Biochemist: The target is a bacterial protein with a pyridoxamine 5'-phosphate oxidase N-terminal domain, and the binder is an antibody Fv.

Target sequence: MEEFKTAMGHLQEKFGNKDNLIGISTIALEPSTDGQPQPDARFVDAYYEDGAFYTVTYATTKKIQQITANPHVALCYVVDSFTATGRGENLGWVKAEKNLELAAKLREIFAEWYQDANNDEDPNTCILKVTLEQGLWNFPHEGRSTAIDFMAKTVVHKG

Starting design: VH: QVQLQQSGAELMKPGASVKISCKATGYTSDDSSIEWVKQRPGHGLEWIGEIIPFLGLTNYNEKFKGKATFTADTSSNTAYMQLSSLTSEDSAVYYCARLLRHYYIRKIYWGQGTSVTVSS VL: DIKMTQSPSSMYASLGERVTITCKASQDISNYLSWFQQKPGKSPKTLIYRTDRLMDGVPSRFSGSGSGQDYSLTISSLEYEDMGIYYCLQLYSSRLTFGSGTKLEIK

In silico complex, binder last:
């Protein structure tokens, strides 16, 4: 749909070709003390492309263990009120054959800190992909919002 | 490669205001700040304050509150410092610097400086 | 404020000599210490970040060391282009503070 392509273009303009600091919430492995499911959250540096965010992380971290058990995630970008739900996937080692082109891009995008934080020769150095499913871009100063369904490829404007 | 380009030298009269620009180019992380620093002979380097454009936050050295005001235009990757009520004490070279704060990493990249001269 | 005490304030050294400049913080700054060089009429140029990491393009004759409150910058073999003023800068606190500088001149 023409409106969906326009929305995707705006997301690419906003988040593309840069290091984005985003909050990612996952489902904790253990429930809360009252037995209810509990979220967990952290900030990550992420690269945006075509309805997904990518980050380089370590396979044994809590976030990867949690996503492996339950891939449902939420994500937020603080300043411009973009929030989304999505599905996380560990794409595996940065040097795996299928990841070579993407990992090269991530090294470029994160070049200011990548080599200080990562050892590419460690097979636990991995790419986390978050594929967006539902998004909300809120523009409070304009009294409007845009809801995006990435799966159905539809857009709803309000305000 | 990160580069910071500051606006040119300013010759000002006492009591006026001046606005210095600082444009950053290259890859820029959301978790960086623009720091402002004053340098005069015999006074060393003085931190004026910072703006964190990603969060819309400013922090001022108390000595410069009321003297300096920071703004930023994130669409152009440009930060601004306005100095008000200029006196001869404000004659100095002013630097902007980009401070990358990423986990345990602190990298700082300097602008070329802007000379402000306040004539009596 | 975290006070940065830099020494010496100036020094003369010969080409090829090993030069060491020190910087002491008034509290533990957890290795958030940077060194930069400034030549007359020029902008500052960062040499070292995180105590001992070289910025891109900085010659390997420069090195940094230290921990806690005590830090140093070493030039292993002095060259003419190394003349200038060297400053330490702590980046631990949001309120940046600087050493007073060390003027390095070649005999």
């Amino acid at each position: 749909m023409e409106e969906f392509k326009t929305a995707m273009g705006h997301l690419q303009e906003k988040f593309g070709n840069k290091d984005n600091l985003i909050g990612i919430s996952t489902i904790a492995l253990e429930p809360s003390t009252d037995g209810q499911p509990q979220p967990d959250a952290r900030f990550v540096d992420a690269y945006y492309e075509d309805g997904a965010f990518y980050t380089v992380t370590y396979a044994t971290t809590k976030k990867i263990q949690q996503i492996t058990a339950n891939p449902h995630v939420a994500l937020c970008y603080v300043v411009d009120s973009f929030t989304a739900t999505g599905r996380g996937e560990n794409l595996g080692w940065v040097k795996a054959e299928k990841n070579l082109e993407l990992a090269a891009k991530l090294r470029e995008i994160f070049a200011e800190w990548y080599q200080d934080a990562n050892n590419d020769e460690d097979p636990n150095t991995c790419i986390l992909k978050v594929t967006l499913e539902q998004g909300l871009w809120n523009f409070p100063h304009e009294g409007r919002s845009t809801a995006i369904d990435f799966m159905a490829k539809t857009v709803v404007h309000k305000g | 490669q990160v580069q910071l380009q500051q606006s040119g030298a300013e010759l000002m009269k006492p009591g006026a205001s001046v606005k210095i620009s600082c444009k950053a180019t290259g890859y820029t992380s959301d978790d960086s700040s623009i720091e402002w620093v004053k340098q005069r002979p015999g006074h060393g380097l003085e931190w004026i304050g910072e703006i964190i454009p990603f969060l819309g936050l400013t922090n001022y050295n108390e000595k410069f509150k009321g003297k300096a005001t920071f703004t930023a235009d994130t669409s152009s990757n440009t930060a601004y410092m306005q100095l008000s009520s200029l006196t001869s004490e404000d004659s100095a070279v002013y630097y902007c610097a980009r401070l990358l704060r990423h986990y345990y990493i602190r990298k700082i990249y300097w602008g070329q400086g802007t000379s402000v001269t306040v004539s009596s | 404020d975290i006070k940065m005490t830099q020494s010496p304030s100036s020094m003369y050294a010969s080409l090829g000599e090993r030069v060491t400049i020190t910087c002491k913080a008034s509290q533990d700054i957890s290795n958030y210490l940077s060194w930069f060089q400034q030549k007359p009429g020029k902008s500052p140029k960062t040499l070292i970040y995180r105590t001992d990491r070289l910025m891109d393009g900085v010659p390997s004759r420069f090195s940094g060391s230290g921990s806690g409150q005590d830090y140093s910058l070493t030039i292993s073999s002095l060259e003419y282009e190394d003349m200038g003023i060297y400053y330490c800068l702590q980046l631990y606190s949001s309120r940046l503070t600087f050493g007073s500088g060390t003027k390095l001149e070649i005999k």

What is the site like?

Structural biologist: It spans strands, loops and helices, mixing acidic D19, D45, E112 and D116 with K18 and the greasier L21, Y77, V79 and W113. Binder residues are marked VH or VL and numbered sequentially along each chain; unmarked residues are the target's. All structures and outcomes here are predictions, with no binding measured.

Biochemist: What happens with VH R98K + L100F, in CDR-H3?

Structural biologist: That mutant ranks far lower than the start. VH R98 forms a salt bridge with E112, and VH L100 rests against the same glutamate. The mutant has no reliable pose, so I cannot separate the shorter cation's effect from the bulkier ring's.

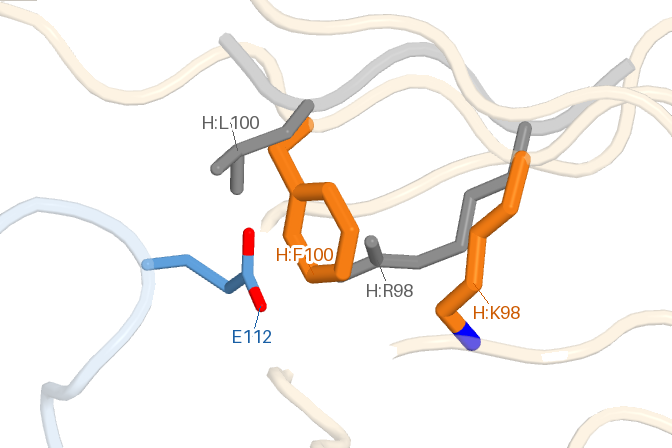
VH R98K + L100F by E112, with old side chains gray, new ones orange and target residues blue. Here and below, any dashes link polar atoms that lie close in one sampled model; a bond that most other predictions lack is treated as absent in the text.

Biochemist: And VH Y27P + I105K?

Structural biologist: It is far inferior by the score. VH Y27, in CDR-H1, only grazes N17 and E112, while VH I105, in CDR-H3, lies against W113 and D116. Proline could distort its loop, or lysine could suit the tryptophan poorly, but the mutant's placement is too uncertain to tell.

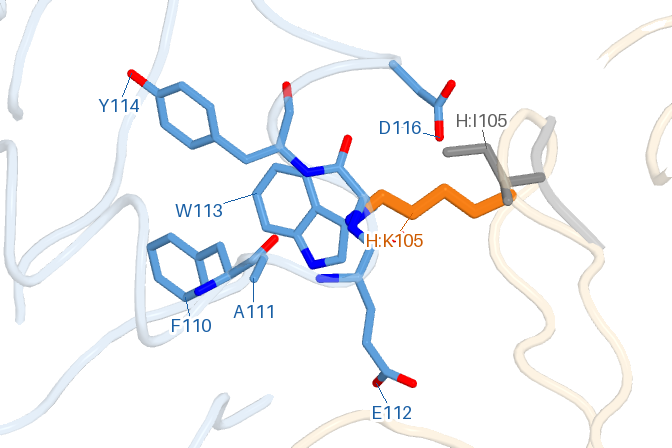
VH I105K near E112, W113 and D116, overlaid on the earlier pose.

Biochemist: What about VH Y104L alone?

Structural biologist: It ranks lower. The CDR-H3 tyrosine hydrogen-bonds to the backbone of D116, which a leucine side chain cannot do. That may be the cost, though no dependable pose emerges to show it.

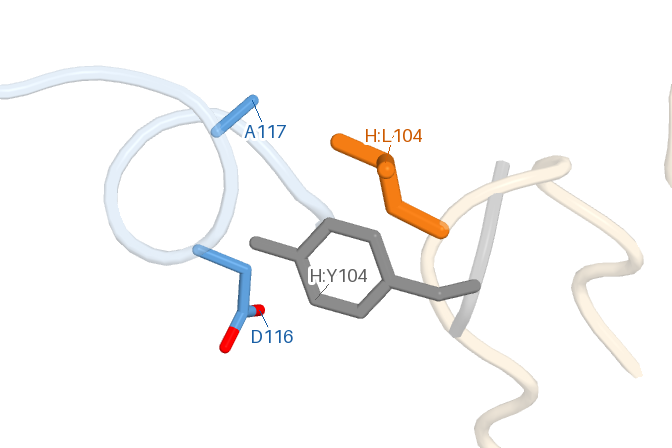
VH Y104L beside D116 and A117.

Biochemist: How does VH Y103R + K107N fare?

Structural biologist: Far lower in the ranking. Both are in CDR-H3, where VH Y103 hardly reaches F43 and VH K107 hydrogen-bonds to the backbone of E112. Asparagine is shorter than lysine and uncharged, so I suspect that replacement, but this pair leaves the pose unresolved and isolates neither.

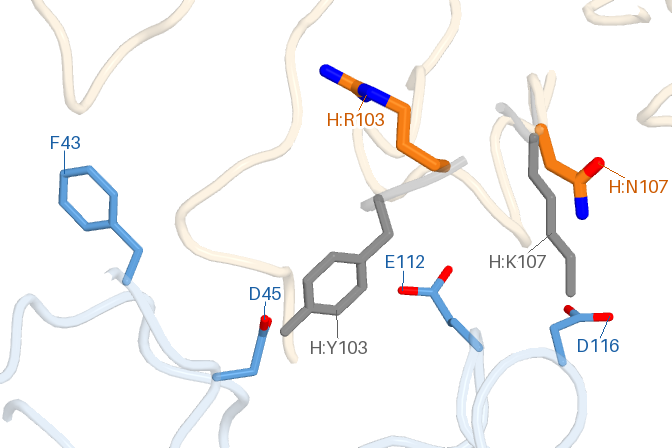
VH Y103R + K107N with F43, D45, E112 and D116, overlaid on the earlier pose.

Biochemist: What does VH S29K + F54D do?

Structural biologist: It ranks about level, so the start remains the best design so far. In CDR-H1, the lysine keeps serine's contact with D19 and adds a salt bridge to D45. In CDR-H2, the aspartate gives up phenylalanine's packing on L21 and Y77 and just brushes V79. Hydrogen bonds from VH H102 to D45 and VH Y104 to D116 also go. Gains and losses may cancel.

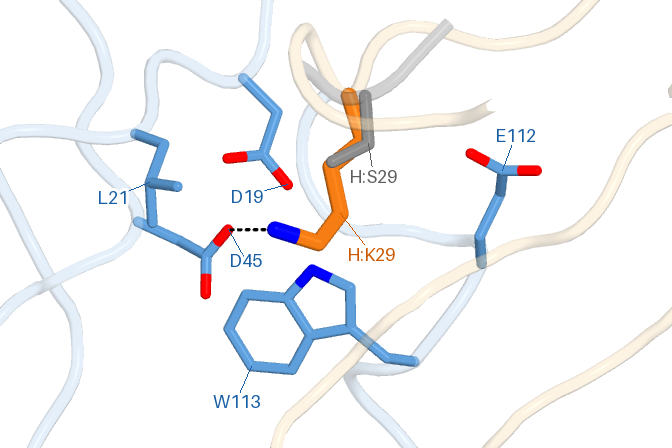
VH S29K near D19, L21 and D45.

Biochemist: And VH D30E + H102R?

Structural biologist: By the score it is inferior. VH D30, in CDR-H1, pairs with K18 and hydrogen-bonds to Y77 and the L21 backbone. VH H102, in CDR-H3, hydrogen-bonds to D45 and leans on W113. Longer side chains could overshoot these partners, but the new arrangement is too uncertain to blame either.

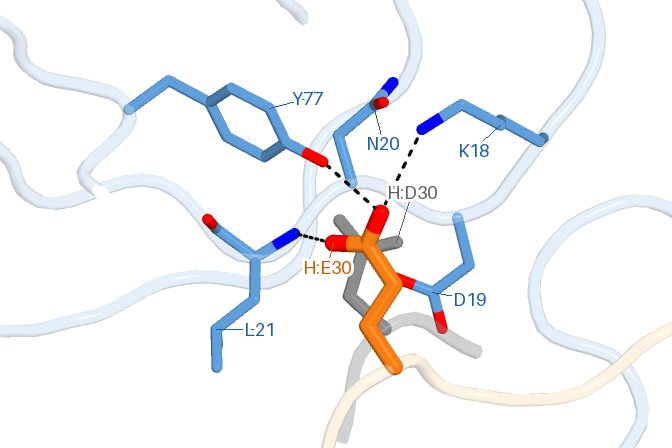
VH D30E among K18, D19, L21 and Y77.

Biochemist: What comes of VH Y103K?

Structural biologist: It ranks higher and becomes the best design so far. The tyrosine's faint contact with F43 goes, and the lysine finds no lasting partner, while VH D30 gains a backbone hydrogen bond with D19. The contacts explain little here; positive charge near an acidic surface is one possible reason.

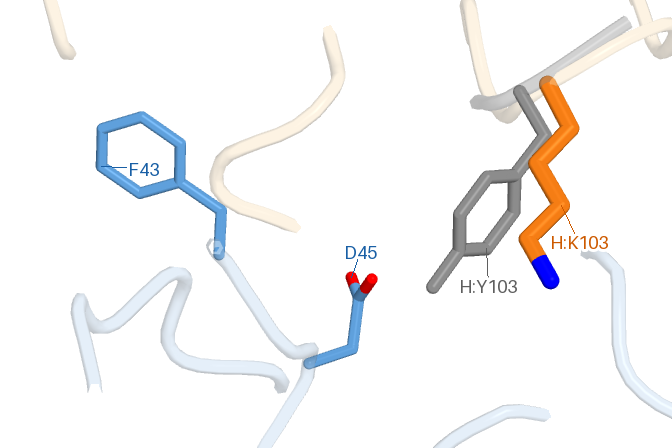
VH Y103K near F43 and D45.

Biochemist: With that lysine in place, what about VH H102E?

Structural biologist: The mutant is far inferior by the score, and has no trustworthy pose. Histidine offers both a hydrogen bond to D45 and a ring against W113. Glutamate lacks the ring and would probably repel D45.

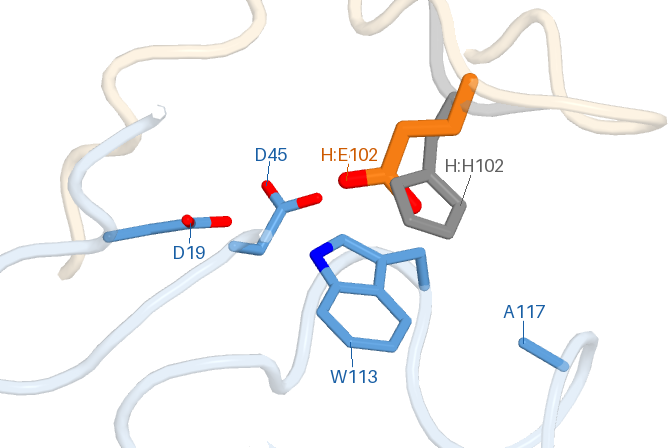
VH H102E near D19, D45 and W113, overlaid on the earlier pose.

Biochemist: And VH T28N, in CDR-H1?

Structural biologist: This one is superior by the score and is carried forward alongside VH Y103K. Asparagine keeps threonine's backbone hydrogen bond with D19 and adds contact with K18, perhaps because it reaches further. The gain comes despite VH K107 losing a salt bridge with D116.

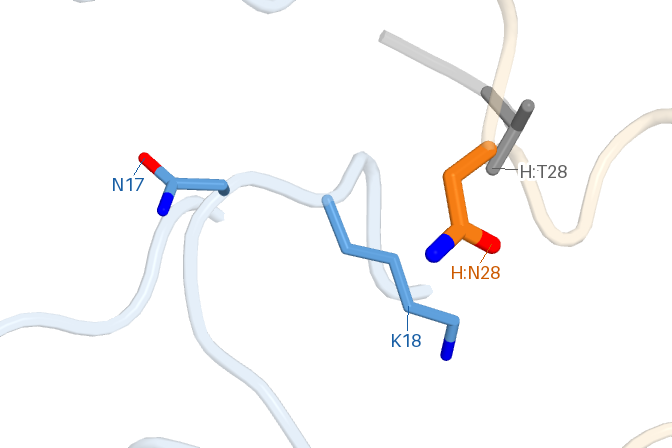
VH T28N beside N17 and K18.

Biochemist: What happens with VH D30L?

Structural biologist: It ranks far lower than the best design so far. The aspartate bridges to K18, hydrogen-bonds to Y77 and the backbones of D19 and L21, and nestles against N20. Leucine retains only contact with L21, and neighbouring VH S29 loses its hold on D19. A similarly sized hydrocarbon apparently cannot stand in for the carboxylate organizing this network.

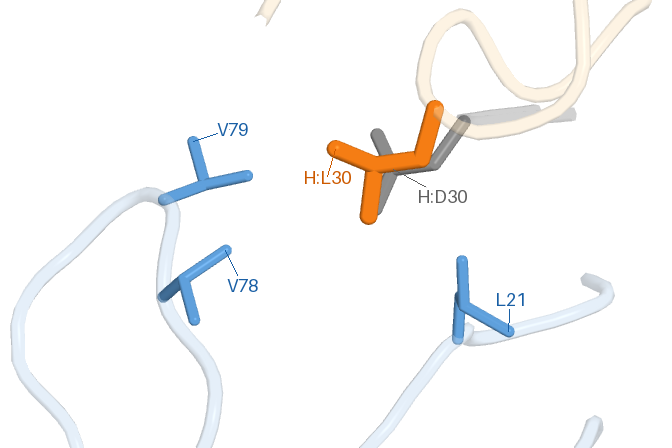
VH D30L near L21, V78 and V79, with the old binder overlaid on the new pose.

Biochemist: How does VH L100F do by itself?

Structural biologist: It ranks lower. The ring keeps leucine's contact with E112 and adds W113, but across the interface VH S29 loses its hydrogen bond to D19. The extra bulk may shift how the antibody sits; more contact at one position need not improve the whole.

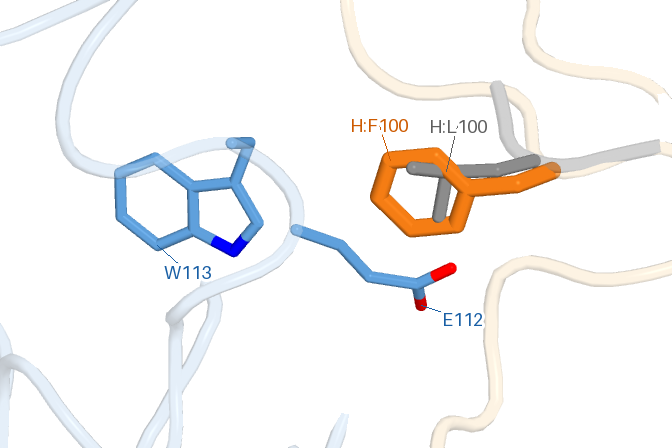
VH L100F against E112 and W113.

Biochemist: And VH R98L + I105T?

Structural biologist: The score puts it far lower. Leucine forfeits the salt bridge to E112 and makes no stable contact. Threonine preserves the packing on W113 and D116 and adds a hydrogen bond to D116. That points toward the missing arginine, although the pair cannot prove it.

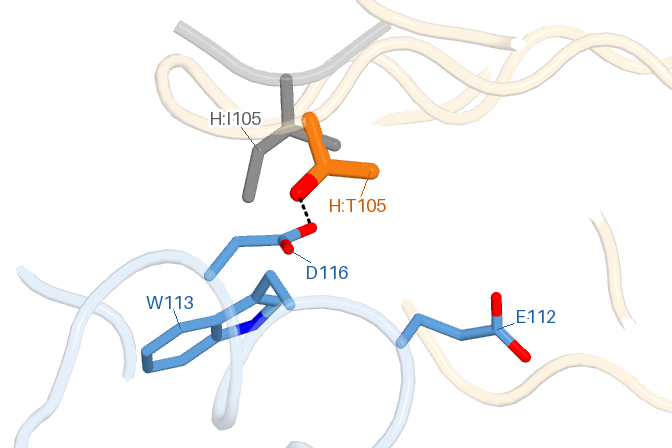
VH I105T with E112, W113 and D116.

Biochemist: What about VH D31E, in CDR-H1?

Structural biologist: It ties, roughly, and is not kept. The aspartate sits near two like charges, D19 and D45. Glutamate adds contact with L21 but stays close to both acids, so any repulsion presumably persists.

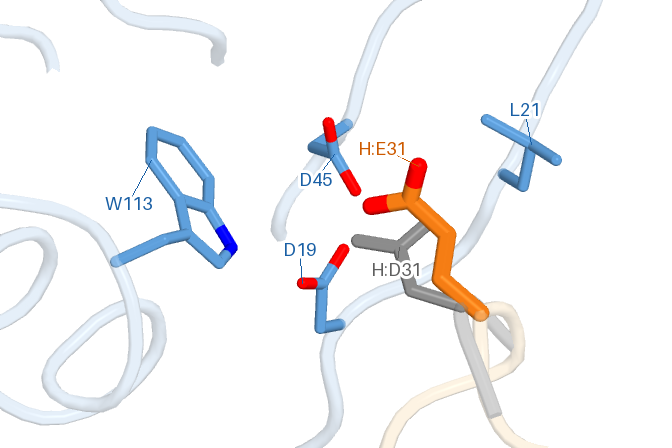
VH D31E near D19, L21 and D45.

Biochemist: What does VH K107V give?

Structural biologist: A mutant that ranks far lower, with no settled pose. Valine has neither the reach nor the amino group for lysine's hydrogen bond to the E112 backbone. This single replacement strengthens my suspicion about VH K107N: a long, positive side chain seems to matter here.

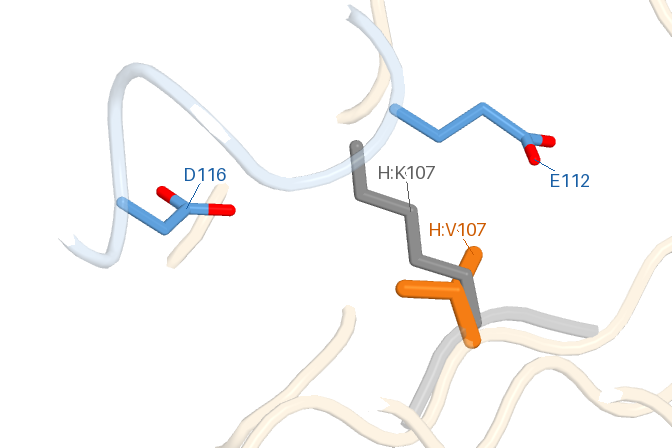
VH K107V near E112 and D116, overlaid on the earlier pose.

Biochemist: And VH S29I + D31T?

Structural biologist: It is far inferior by the score. Isoleucine cannot make serine's side-chain hydrogen bond to D19, while threonine removes a negative charge near D19 and D45. Two beta-branched residues might also strain CDR-H1, but without a credible pose the cause stays open.

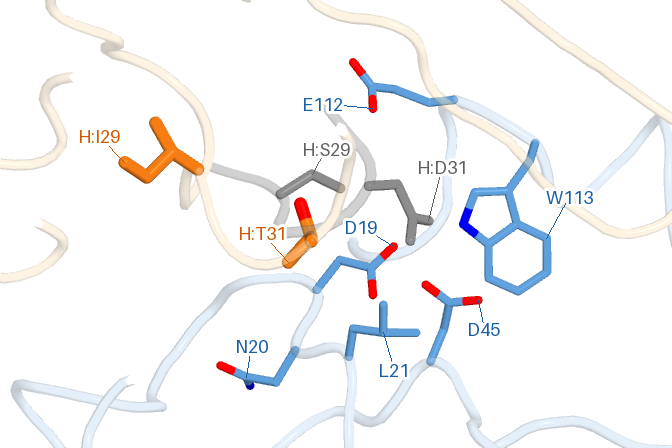
VH S29I + D31T around D19, N20, L21 and D45.

Biochemist: How about VH D31R + F54V?

Structural biologist: It ranks higher, and both replacements enter the best design so far. Arginine turns a like-charge encounter with D45 into a salt bridge. Valine touches V79, where phenylalanine lay against L21 and Y77. VH Y27 also gains contacts with N17 and E108 and a hydrogen bond to K105, while VH N28 leaves K18. Charge reversal is an appealing explanation, but neither replacement appears alone.

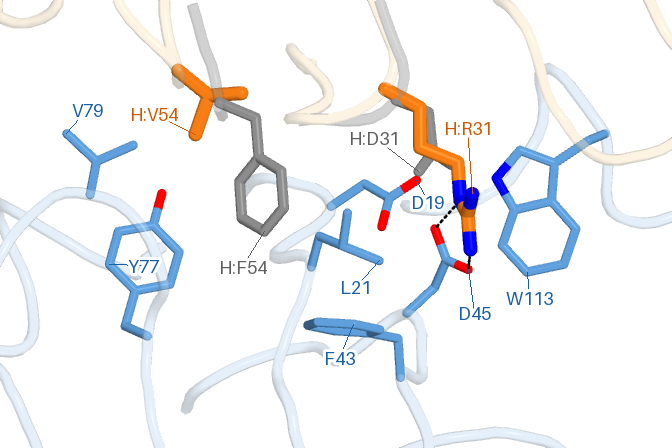
VH D31R + F54V with D45, L21, Y77 and V79.

Biochemist: And from there, VH R31Y + R98K?

Structural biologist: That ranks far lower. Tyrosine trades the D45 salt bridge for contact with L21, and lysine, though still positive, fails to hold E112. The hydrogen bonds from VH Y27 to K105 and VH S29 to D19 disappear too. With both salt bridges gone, I cannot apportion the loss.

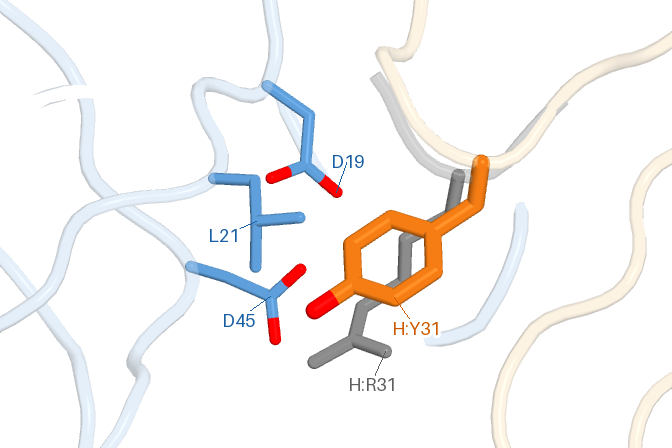
VH R31Y near D19, L21 and D45.

Biochemist: Which design is best overall?

Structural biologist: The one carrying VH T28N + D31R + F54V + Y103K, with VL unchanged. It ranks far higher than the start, and its interface is confidently predicted.

Final design: VH: QVQLQQSGAELMKPGASVKISCKATGYNSDRSSIEWVKQRPGHGLEWIGEIIPVLGLTNYNEKFKGKATFTADTSSNTAYMQLSSLTSEDSAVYYCARLLRHKYIRKIYWGQGTSVTVSS VL: DIKMTQSPSSMYASLGERVTITCKASQDISNYLSWFQQKPGKSPKTLIYRTDRLMDGVPSRFSGSGSGQDYSLTISSLEYEDMGIYYCLQLYSSRLTFGSGTKLEIK

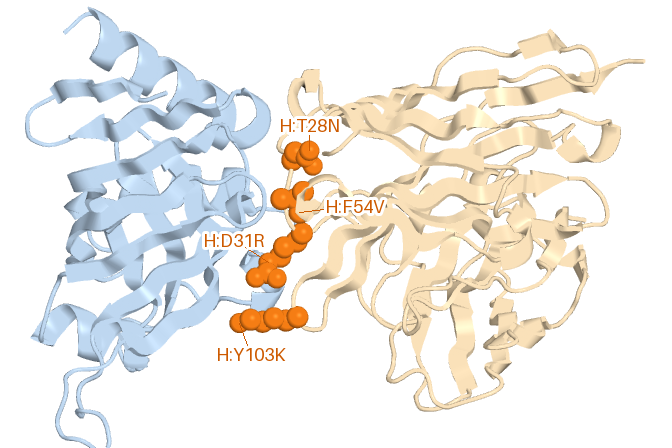
The final complex, with the target pale blue, the binder pale orange and side chains that differ from the start as orange spheres.

Biochemist: So what does this target want from a binder?

Structural biologist: The predictions favor a polar CDR-H1 fitted along K18 to L21: asparagine at VH 28, serine at VH 29 bonding to D19, and especially aspartate at VH 30, joining K18, Y77 and the target backbone. Arginine at VH 31 complements D45, though its benefit is seen only together with valine at VH 54.

In CDR-H3 they favor arginine at VH 98 and lysine at VH 107 for E112, histidine at VH 102 for D45 and W113, and lysine over tyrosine at VH 103. Leucine at VH 100 and isoleucine at VH 105 cover W113, and tyrosine is preferred to leucine at VH 104. VL Y49 and VL R53 engage D116 in the model, but are never varied.

They disfavor leucine at VH 30 or valine at VH 107 in place of the charged residue, an acid at VH 102, and a bulky ring at VH 100. Every mutant lacking VH R98 also ranks far lower, always with a second replacement, so keeping that arginine is the cautious choice.